# A lysine on a helix: reading one antibody interface edit by edit

Begin with a lysine. It sits on a helix of the target, and its long, positively charged side chain offers a binder two things at once: a greasy stem to pack against and a charge to pair with an acid. The target is an FeS cluster biogenesis domain-containing protein from Lactobacillaceae, and the binder is an antibody Fv with a heavy chain (HC) and a light chain (LC).

Every structure and every outcome below is a computed prediction; none comes from a laboratory measurement.

Target sequence: MKITITDAAKSKIKNRLNGEYKLLLNFDDGVGNYSDVGSCAIGISFDLLAVKPEDNDPAFDDSLDSDLGPIYIKGYSKSYLDQGLKLDVNYNELVLKGDAGMLDGNVALKDER

Starting binder, HC then LC: VH: QVQLQESGPGLVAPSQSLSITCTVSGFLLRSFDLNWVRQPPGKGLEWLGMIRASGDSDYNSALKSRLSISKDNSKSQVFLKMNSLHTDDTARYYCAREFIIGLGYWGQGTTLTVSS VL: DIVLTQSPASLSASVGETVTITCRASGNIELSFAWYQQKQGKSPQLLVYYADLLKDGVPSRFSGSGSGTQYSLKINSLQPDDFGSYYCQHLDEDFTTFGGGTKLEIK

Backbone model:
Amino acid sequence: MKITITDAAKSKIKNRLNGEYKLLLNFDDGVGNYSDVGSCAIGISFDLLAVKPEDNDPAFDDSLDSDLGPIYIKGYSKSYLDQGLKLDVNYNELVLKGDAGMLDGNVALKDER
Amino acid sequence: QVQLQESGPGLVAPSQSLSITCTVSGFLLRSFDLNWVRQPPGKGLEWLGMIRASGDSDYNSALKSRLSISKDNSKSQVFLKMNSLHTDDTARYYCAREFIIGLGYWGQGTTLTVSS
Amino acid sequence: DIVLTQSPASLSASVGETVTITCRASGNIELSFAWYQQKQGKSPQLLVYYADLLKDGVPSRFSGSGSGTQYSLKINSLQPDDFGSYYCQHLDEDFTTFGGGTKLEIK
């Protein structure tokens, strides 16, 4: 599965992060090291996380192919993802889109290194 | 320490096949994209292809019909195979791991000579 | 496919001089752009990523710049250790290409 990262989104990531990192697209459902137990959602919510390259959270067992290398996901979160997956910027926020439209209008970019 | 080491046959006859192995350490092969690049003597760098963390491969379109890239995550090895060798395939062959943008970690390369 | 035209093909300069190497793309490539140094007999090493960010350990006398179709690598105050070959690179989602290279000789 692929994700397109627009130049605007790359620029936002570049401006917030320095050095080496690994990227996670975190379905914020209370599972894994980066979701609170109480954050299990009324709706679908994703974060974009920067972690150390050596990080190995077993919840993130699958990946998306991108221009920034693999972006790791919880494999079961694919059921909430669409064809034509795109990370873009709208009103100065990262947004996640698919062919059918907006998936998340506010994807938080967090440095968890 | 991230390390990559290429090993190959050194000398191969024209029309035969090449097999080069990249053995990696200091990172999980399943977590990163790996690239192959070659450099003919006295010439520039030519990208050959890549294998993604997902296992999908992409190839230089000019060479695609002759190339195959595969890996064994459990052995930390990536494999380059090239068929129907020409003398023009004489080069130093590198494997390299992606950084954020670009190839941040390179092997020392292994030289292939294609000659009768 | 994007074609990179790197210039000059070779360049001679004295220690302490400032040089600029250019790379022109056949189409717009923005941030998916990198520069490499290759010293004689060694593997290439990444210098610049995201068009203008220095990889850790690269001296600040190196700088990348550019946007759209025009990119440059500038080396201020050349040192003897800077001679070698330099390559630009564009990385697309499914294809990567290198410029033809610039051989920098220190006089």

Numbering runs sequentially along each chain. The lysine is target K14. In the starting model, LC D52 forms a salt bridge with it, while LC L31, Y50 and L53 pack against it. The HC covers the neighboring surface: R97 pairs with target E20, F32 packs on target P53, and S54 hydrogen-bonds to target D65. Each round edits the best design so far.

## 1. LC positions 30 and 93

The edits are E to S at position 30 and E to F at position 93, both in the LC. E30 packs on target D7. E93 packs on target K2 and makes a backbone hydrogen bond to target D67, with its own negative charge close to that aspartate. Would this pair be a gain or a loss for binding to the target?

Result: A gain, by prediction, and both edits are carried forward. S30 now only grazes target D7 and K10, while F93 packs on target K2, D65 and S66. A likely reason is that two acids have left the neighborhood of target acids, though the round cannot divide the credit between them.

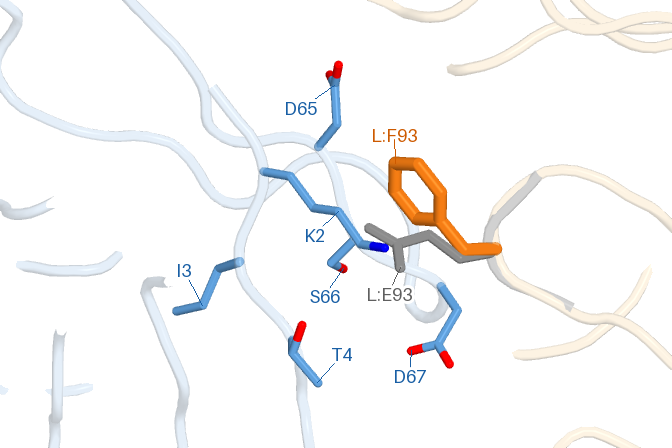
LC E93F with target residues K2, I3, T4, D65, S66 and D67; the old side chain is gray, the new one orange and the target's residues blue. Only one of the repeated predictions is pictured each time, with dashes for its possible hydrogen bonds; a bond that most other predictions lack is treated as absent in the text.

## 2. HC positions 32 and 99

The edits are F to Y at position 32 and F to W at position 99, both in the HC. F32 packs on target P53, and F99 packs on target E20. Relative to the best design so far, is the double variant a tighter or a looser binder of the target?

Result: Looser, and by a wide margin, in the prediction. The best design stays as it was. The modelled binder shifts on the target, and neither new side chain keeps a lasting contact. LC Y50 also loses its backbone hydrogen bond to target K14 and its packing on target L68. Perhaps the hydroxyl of Y32 is poorly suited to the greasy spot at P53, but the paired edit leaves this open.

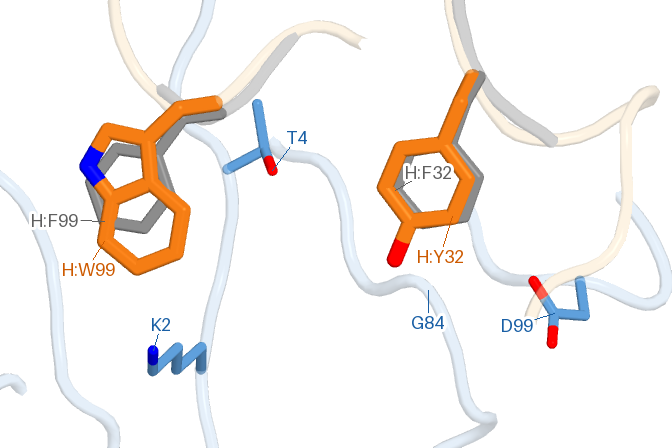
HC F32Y and F99W, with the old binder laid onto the new pose, and target residues K2, T4, G84 and D99.

## 3. HC positions 32 and 58

The edits are F to Y at position 32, again, and D to A at position 58, both in the HC. F32 packs on target P53; D58 has no lasting contact with the target. If we swap in this variant, does the binder hold onto the target any differently?

Result: Yes, it is predicted to lose much of its hold, and neither edit is kept. The model settles on no trustworthy arrangement, so there are no new contacts to interpret. Since D58 was not touching the target, the change at F32 is the likelier source of trouble, but that remains an inference.

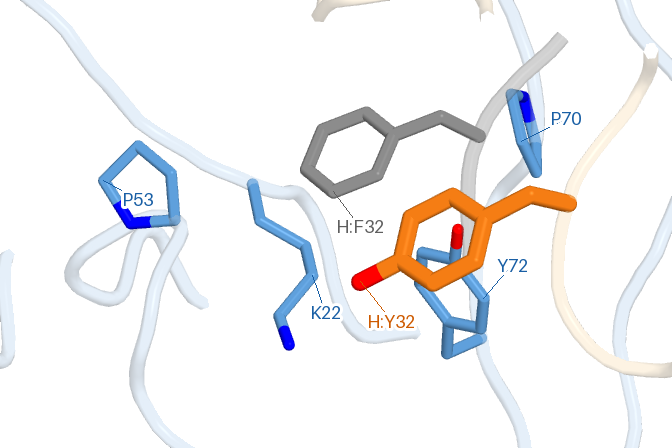
HC F32Y with target residues K22, P53, P70 and Y72.

## 4. HC position 54 and LC position 93

The edits are S to L at position 54 of the HC and F to E at position 93 of the LC. S54 hydrogen-bonds to target D65. F93 packs on target K2, D65 and S66. Will the target be bound less tightly after these edits?

Result: Yes, far less tightly, according to the prediction. The best design is unchanged. No reliable pose emerges from which to read contacts. Both edits plausibly hurt near D65: leucine's side chain cannot hydrogen-bond, and glutamate brings back a negative charge.

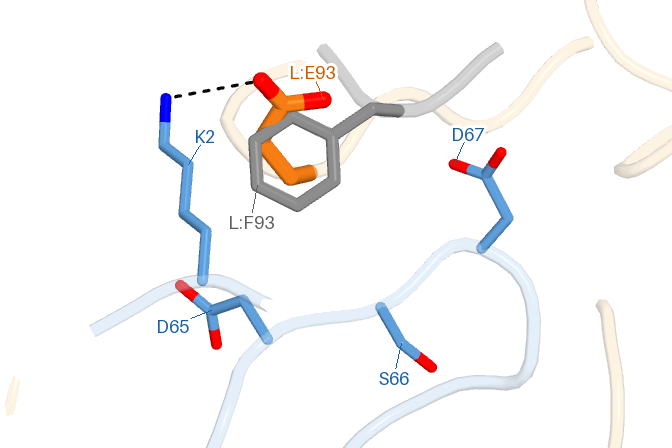
LC F93E with target residues K2, D65, S66 and D67.

## 5. HC position 99 and LC position 92

The edits are F to L at position 99 of the HC and D to Y at position 92 of the LC. F99 packs on target E20, while D92 makes only slight contact with target D67. Would the two together be a gain or a loss for binding to the target?

Result: A loss, in the model's estimate, and neither edit is carried forward. L99 still packs on E20, and Y92 still makes only slight contact with D67. Elsewhere, LC Y50 trades its backbone hydrogen bond to target K14 for packing on target K10 and a hydrogen bond to that residue's backbone, and HC I100 no longer packs on E20. These mixed changes do not clearly explain the drop.

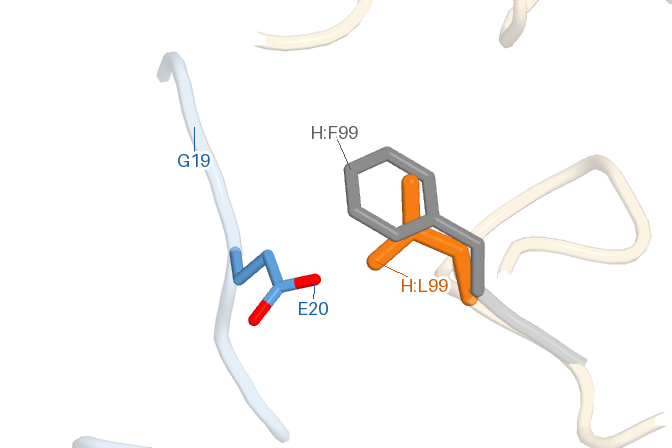
HC F99L with target residues G19 and E20.

## 6. HC position 97 and LC position 93

The edits are R to N at position 97 of the HC and F to D at position 93 of the LC. R97 forms a salt bridge with target E20, and F93 packs on target K2, D65 and S66. Relative to the best design so far, is this variant a tighter or a looser binder?

Result: Looser, with a large predicted fall, so the best design stands. The model gives no dependable placement for either new residue. Asparagine is uncharged and cannot replace the salt bridge, while D93 would add an acid near target acids; either or both could be responsible.

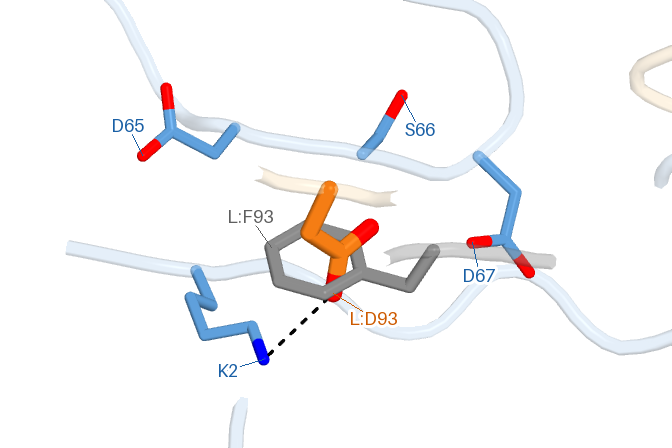
LC F93D with target residues K2, D65, S66 and D67.

## 7. HC position 31 and LC position 53

The edits are S to N at position 31 of the HC and L to N at position 53 of the LC. S31 makes a backbone hydrogen bond to target Y72, and L53 packs on target K14. If we swap in this variant, does the binder hold on any differently?

Result: Not really; predicted binding is about the same, and the edits are not kept. N31 retains the backbone hydrogen bond and adds packing on Y72. N53 still packs on K14 and gains a hydrogen bond to it, but LC Y50 loses its own backbone hydrogen bond there. The gains and the loss may roughly cancel.

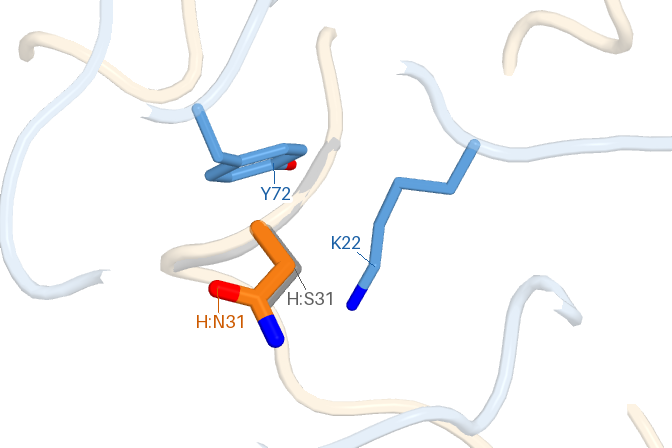
HC S31N with target residues K22 and Y72.

## 8. HC position 33 and LC position 93

The edits are D to S at position 33 of the HC and F to S at position 93 of the LC. D33 lightly touches target G69 and P70; F93 packs on target K2, D65 and S66. Will the target be bound less tightly now?

Result: Yes, much less tightly, as predicted, and the best design is kept. S33 brushes only P70, and S93 loses K2. HC R52 gains a salt bridge with D65, yet HC S54 loses its hydrogen bond to the same residue and HC A53 loses its packing on P70. Serine's small side chain covers less surface than phenylalanine's, which may be part of the cost.

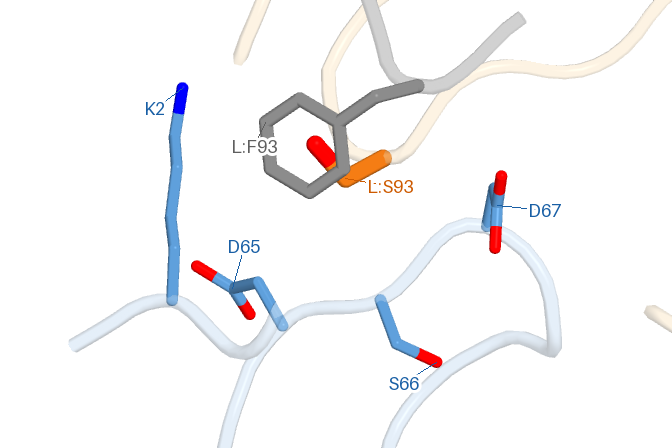
LC F93S with target residues K2, D65, S66 and D67.

## 9. LC positions 50 and 93

The edits are Y to F at position 50 and F to K at position 93, both in the LC. Y50 packs on target K14 and L68, makes a backbone hydrogen bond to K14, and hydrogen-bonds to target Y21. F93 packs on target K2, D65 and S66. Would this be a gain or a loss for binding to the target?

Result: A loss, and a large one by prediction; nothing is carried forward. The binder moves to a different pose in which neither new residue has a steady target contact. F50 lacks the hydroxyl of tyrosine, which may matter, but K93 changes at the same time.

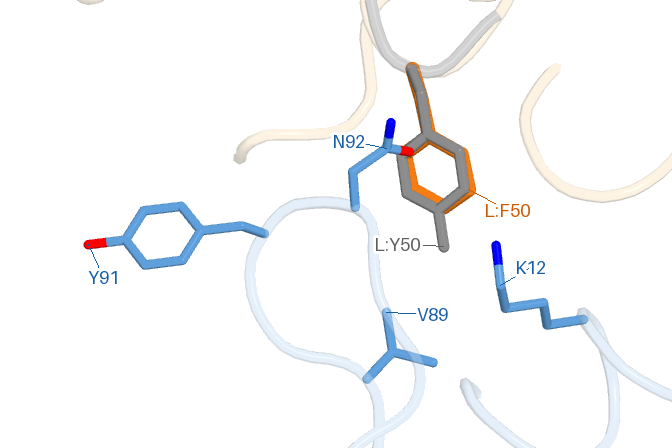
LC Y50F, with the old binder laid onto the new pose, and target residues K12, V89, Y91 and N92.

## 10. HC position 32 and LC position 93

The edits are F to I at position 32 of the HC and F to Y at position 93 of the LC. F32 packs on target P53, and F93 on target K2, D65 and S66. Relative to the best design so far, is this variant tighter or looser?

Result: Looser by far, the prediction says, and the best design remains. No pose is firm enough to supply contacts. Isoleucine is greasy but not aromatic, so F32 may contribute through its flat ring; the small change at position 93 cannot be judged separately.

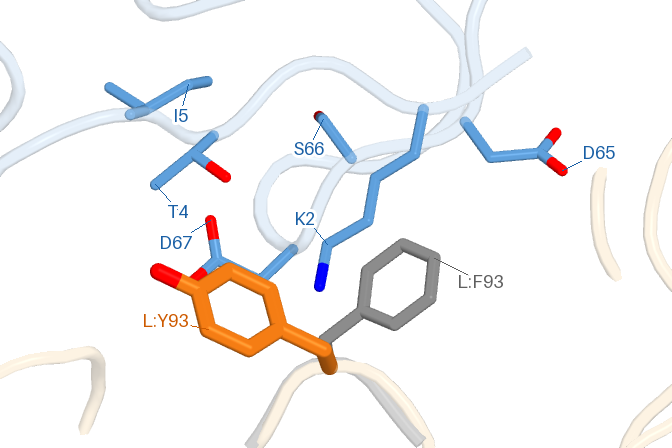
LC F93Y, laid onto the earlier design's pose, with target residues K2, T4, I5, D65, S66 and D67.

## 11. LC positions 31 and 50

The edits are L to W at position 31 and Y to T at position 50, both in the LC. L31 packs on target K10 and S11. Y50 packs on target K14 and L68, with hydrogen bonds to K14 and Y21. If we swap in this variant, does the binder hold onto the target any differently?

Result: Yes, it is expected to lose hold, and neither edit is kept. W31 reaches K10, K14 and L68. T50 keeps its backbone hydrogen bond to K14 and packs there, but loses L68 and Y21, and LC S32 loses its hydrogen bond to K10. Threonine is probably too small to replace tyrosine's reach, even beside a larger neighbor.

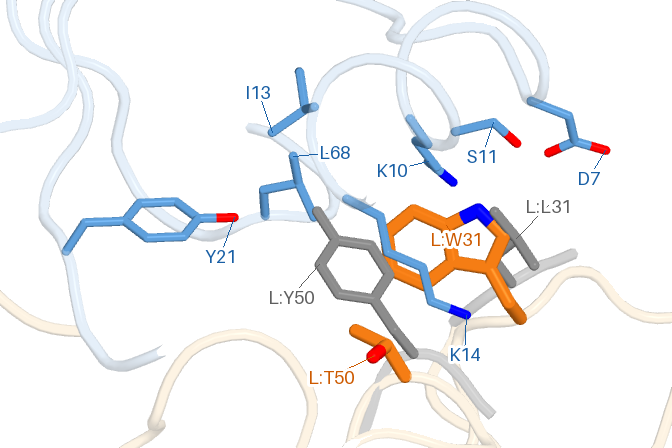
LC L31W and Y50T with target residues D7, K10, S11, I13, K14, Y21 and L68.

## 12. HC position 28 and LC position 52

The edits are L to I at position 28 of the HC and D to S at position 52 of the LC. L28 barely reaches target N56, whereas D52 holds the salt bridge with target K14. Will the target be bound less tightly after the change?

Result: Yes, far less tightly in the prediction, so the best design does not change. Neither new residue keeps a steady contact, and LC L31 and HC I100 lose packing on K10, S11 and E20. Serine has no charge to pair with K14, a plausible main cause given how little L28 touched.

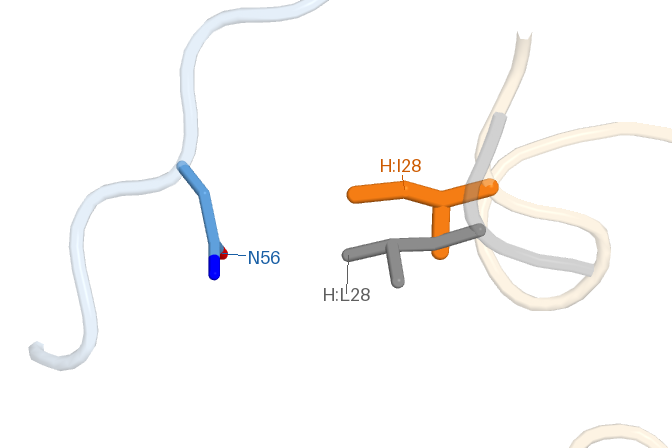
HC L28I with target residue N56.

## 13. HC position 54 and LC position 53

The edits are S to I at position 54 of the HC and L to M at position 53 of the LC. S54 hydrogen-bonds to target D65, and L53 packs on target K14. Would this pair be a gain or a loss for binding to the target?

Result: A loss, predicted to be large; the best design stays in place. The modelled complex is too uncertain to yield contacts. Isoleucine's side chain cannot hydrogen-bond to D65, which may explain much of it, though M53 is not cleared.

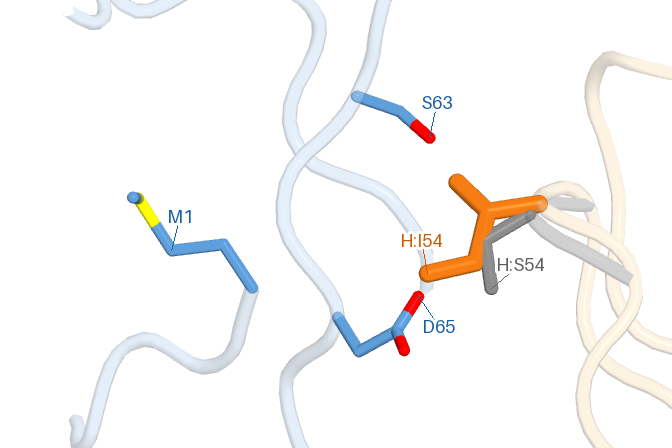
HC S54I, laid onto the earlier design's pose, with target residues M1, S63 and D65.

## 14. HC positions 31 and 98

The edits are S to N at position 31, seen before with a different partner, and E to Q at position 98, both in the HC. S31 makes a backbone hydrogen bond to target Y72; E98 barely meets target G69. Relative to the best design so far, is this variant a tighter or a looser binder?

Result: Tighter, according to the prediction, and both edits are carried forward. N31 keeps its hydrogen bond and packs on Y72, while Q98 hydrogen-bonds to the backbone of target D67. Replacing an acid with a neutral side chain near D67 probably helps, but the two edits are not tested apart.

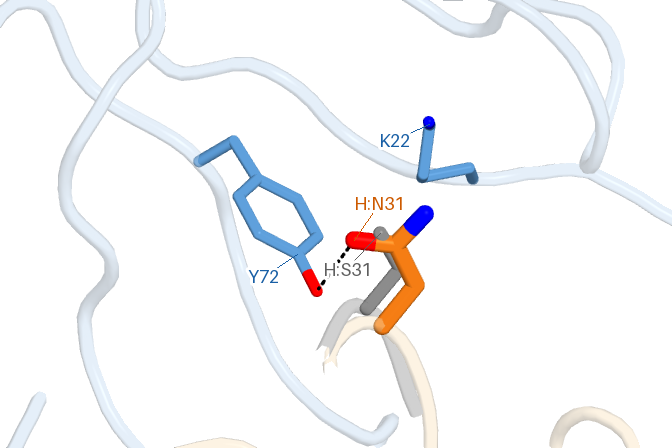
HC S31N with target residues K22 and Y72.

## 15. HC positions 99 and 100

The edits are F to W at position 99 and I to V at position 100, both in the HC. F99 packs on target E20, and I100 packs on target E20 and Y21. If we swap in this variant, does the binder hold on any differently?

Result: Not really; the predicted binding is about the same, and the edits are not adopted. W99 packs on G19 as well as E20, and V100 keeps both of its contacts. The substitutions are similar in character, which may be why little changes.

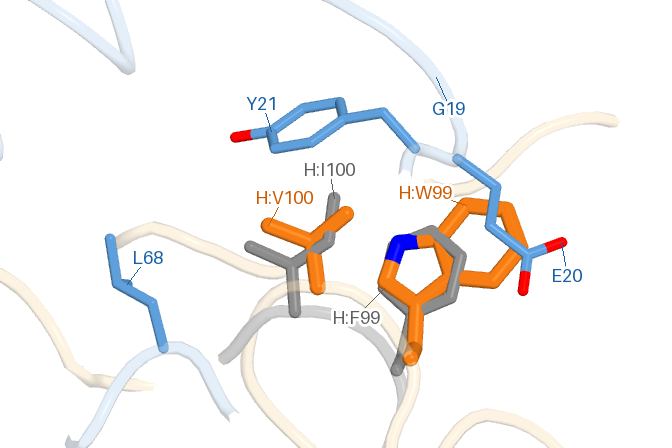
HC I100V and F99W with target residues G19, E20, Y21 and L68.

## The final design

The overall best is the design from round 14. It differs from the start by HC S31N and E98Q and LC E30S and E93F, and it is predicted to bind far better than the start.

Final binder, HC then LC: VH: QVQLQESGPGLVAPSQSLSITCTVSGFLLRNFDLNWVRQPPGKGLEWLGMIRASGDSDYNSALKSRLSISKDNSKSQVFLKMNSLHTDDTARYYCARQFIIGLGYWGQGTTLTVSS VL: DIVLTQSPASLSASVGETVTITCRASGNISLSFAWYQQKQGKSPQLLVYYADLLKDGVPSRFSGSGSGTQYSLKINSLQPDDFGSYYCQHLDFDFTTFGGGTKLEIK

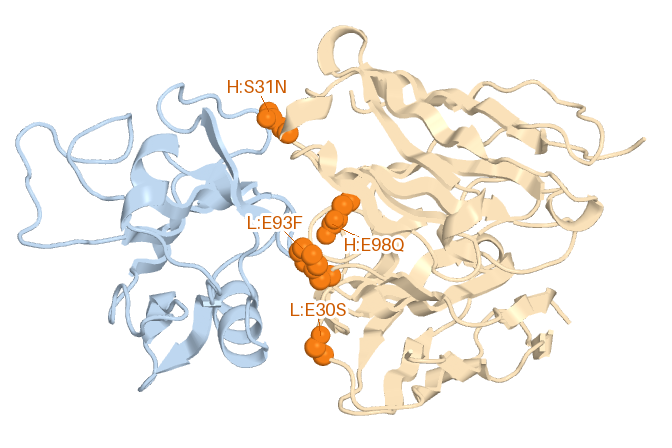
The whole final complex, with the target pale blue, the binder pale orange, and the side chains that differ from the start shown as orange spheres.

## What this target wants from a binder

Around target K14, the predictions favor an acid at LC 52 and a tyrosine at LC 50. Serine at 52 and phenylalanine or threonine at 50 all accompany losses, each alongside another edit. LC 53 seems more forgiving: asparagine is tolerated in one pairing, while methionine appears only in a failed one.

Near target D65 and D67, the predictions favor few additional acids. Phenylalanine at LC 93 is the best choice seen; glutamate, aspartate, serine, lysine and tyrosine all come with large losses, never in isolation. At HC 54, keep the small, polar serine, since leucine and isoleucine both appear in failures. Glutamine at HC 98 looks useful, as does asparagine at HC 31, though the latter is neutral in its other pairing.

On the HC side, keep phenylalanine at 32 against target P53: tyrosine fails with two different partners and isoleucine with one. Keep arginine at 97 to pair with target E20, with the caution that its only replacement came with a second edit. Position 99 appears to accept a large aromatic, since tryptophan is tolerated beside valine at 100; its earlier failure came together with the change at 32.

In short, the predictions favor an acid for the lysine, a positive charge for E20, aromatic packing at HC 32 and LC 93, and no extra negative charge beside the target's own acids.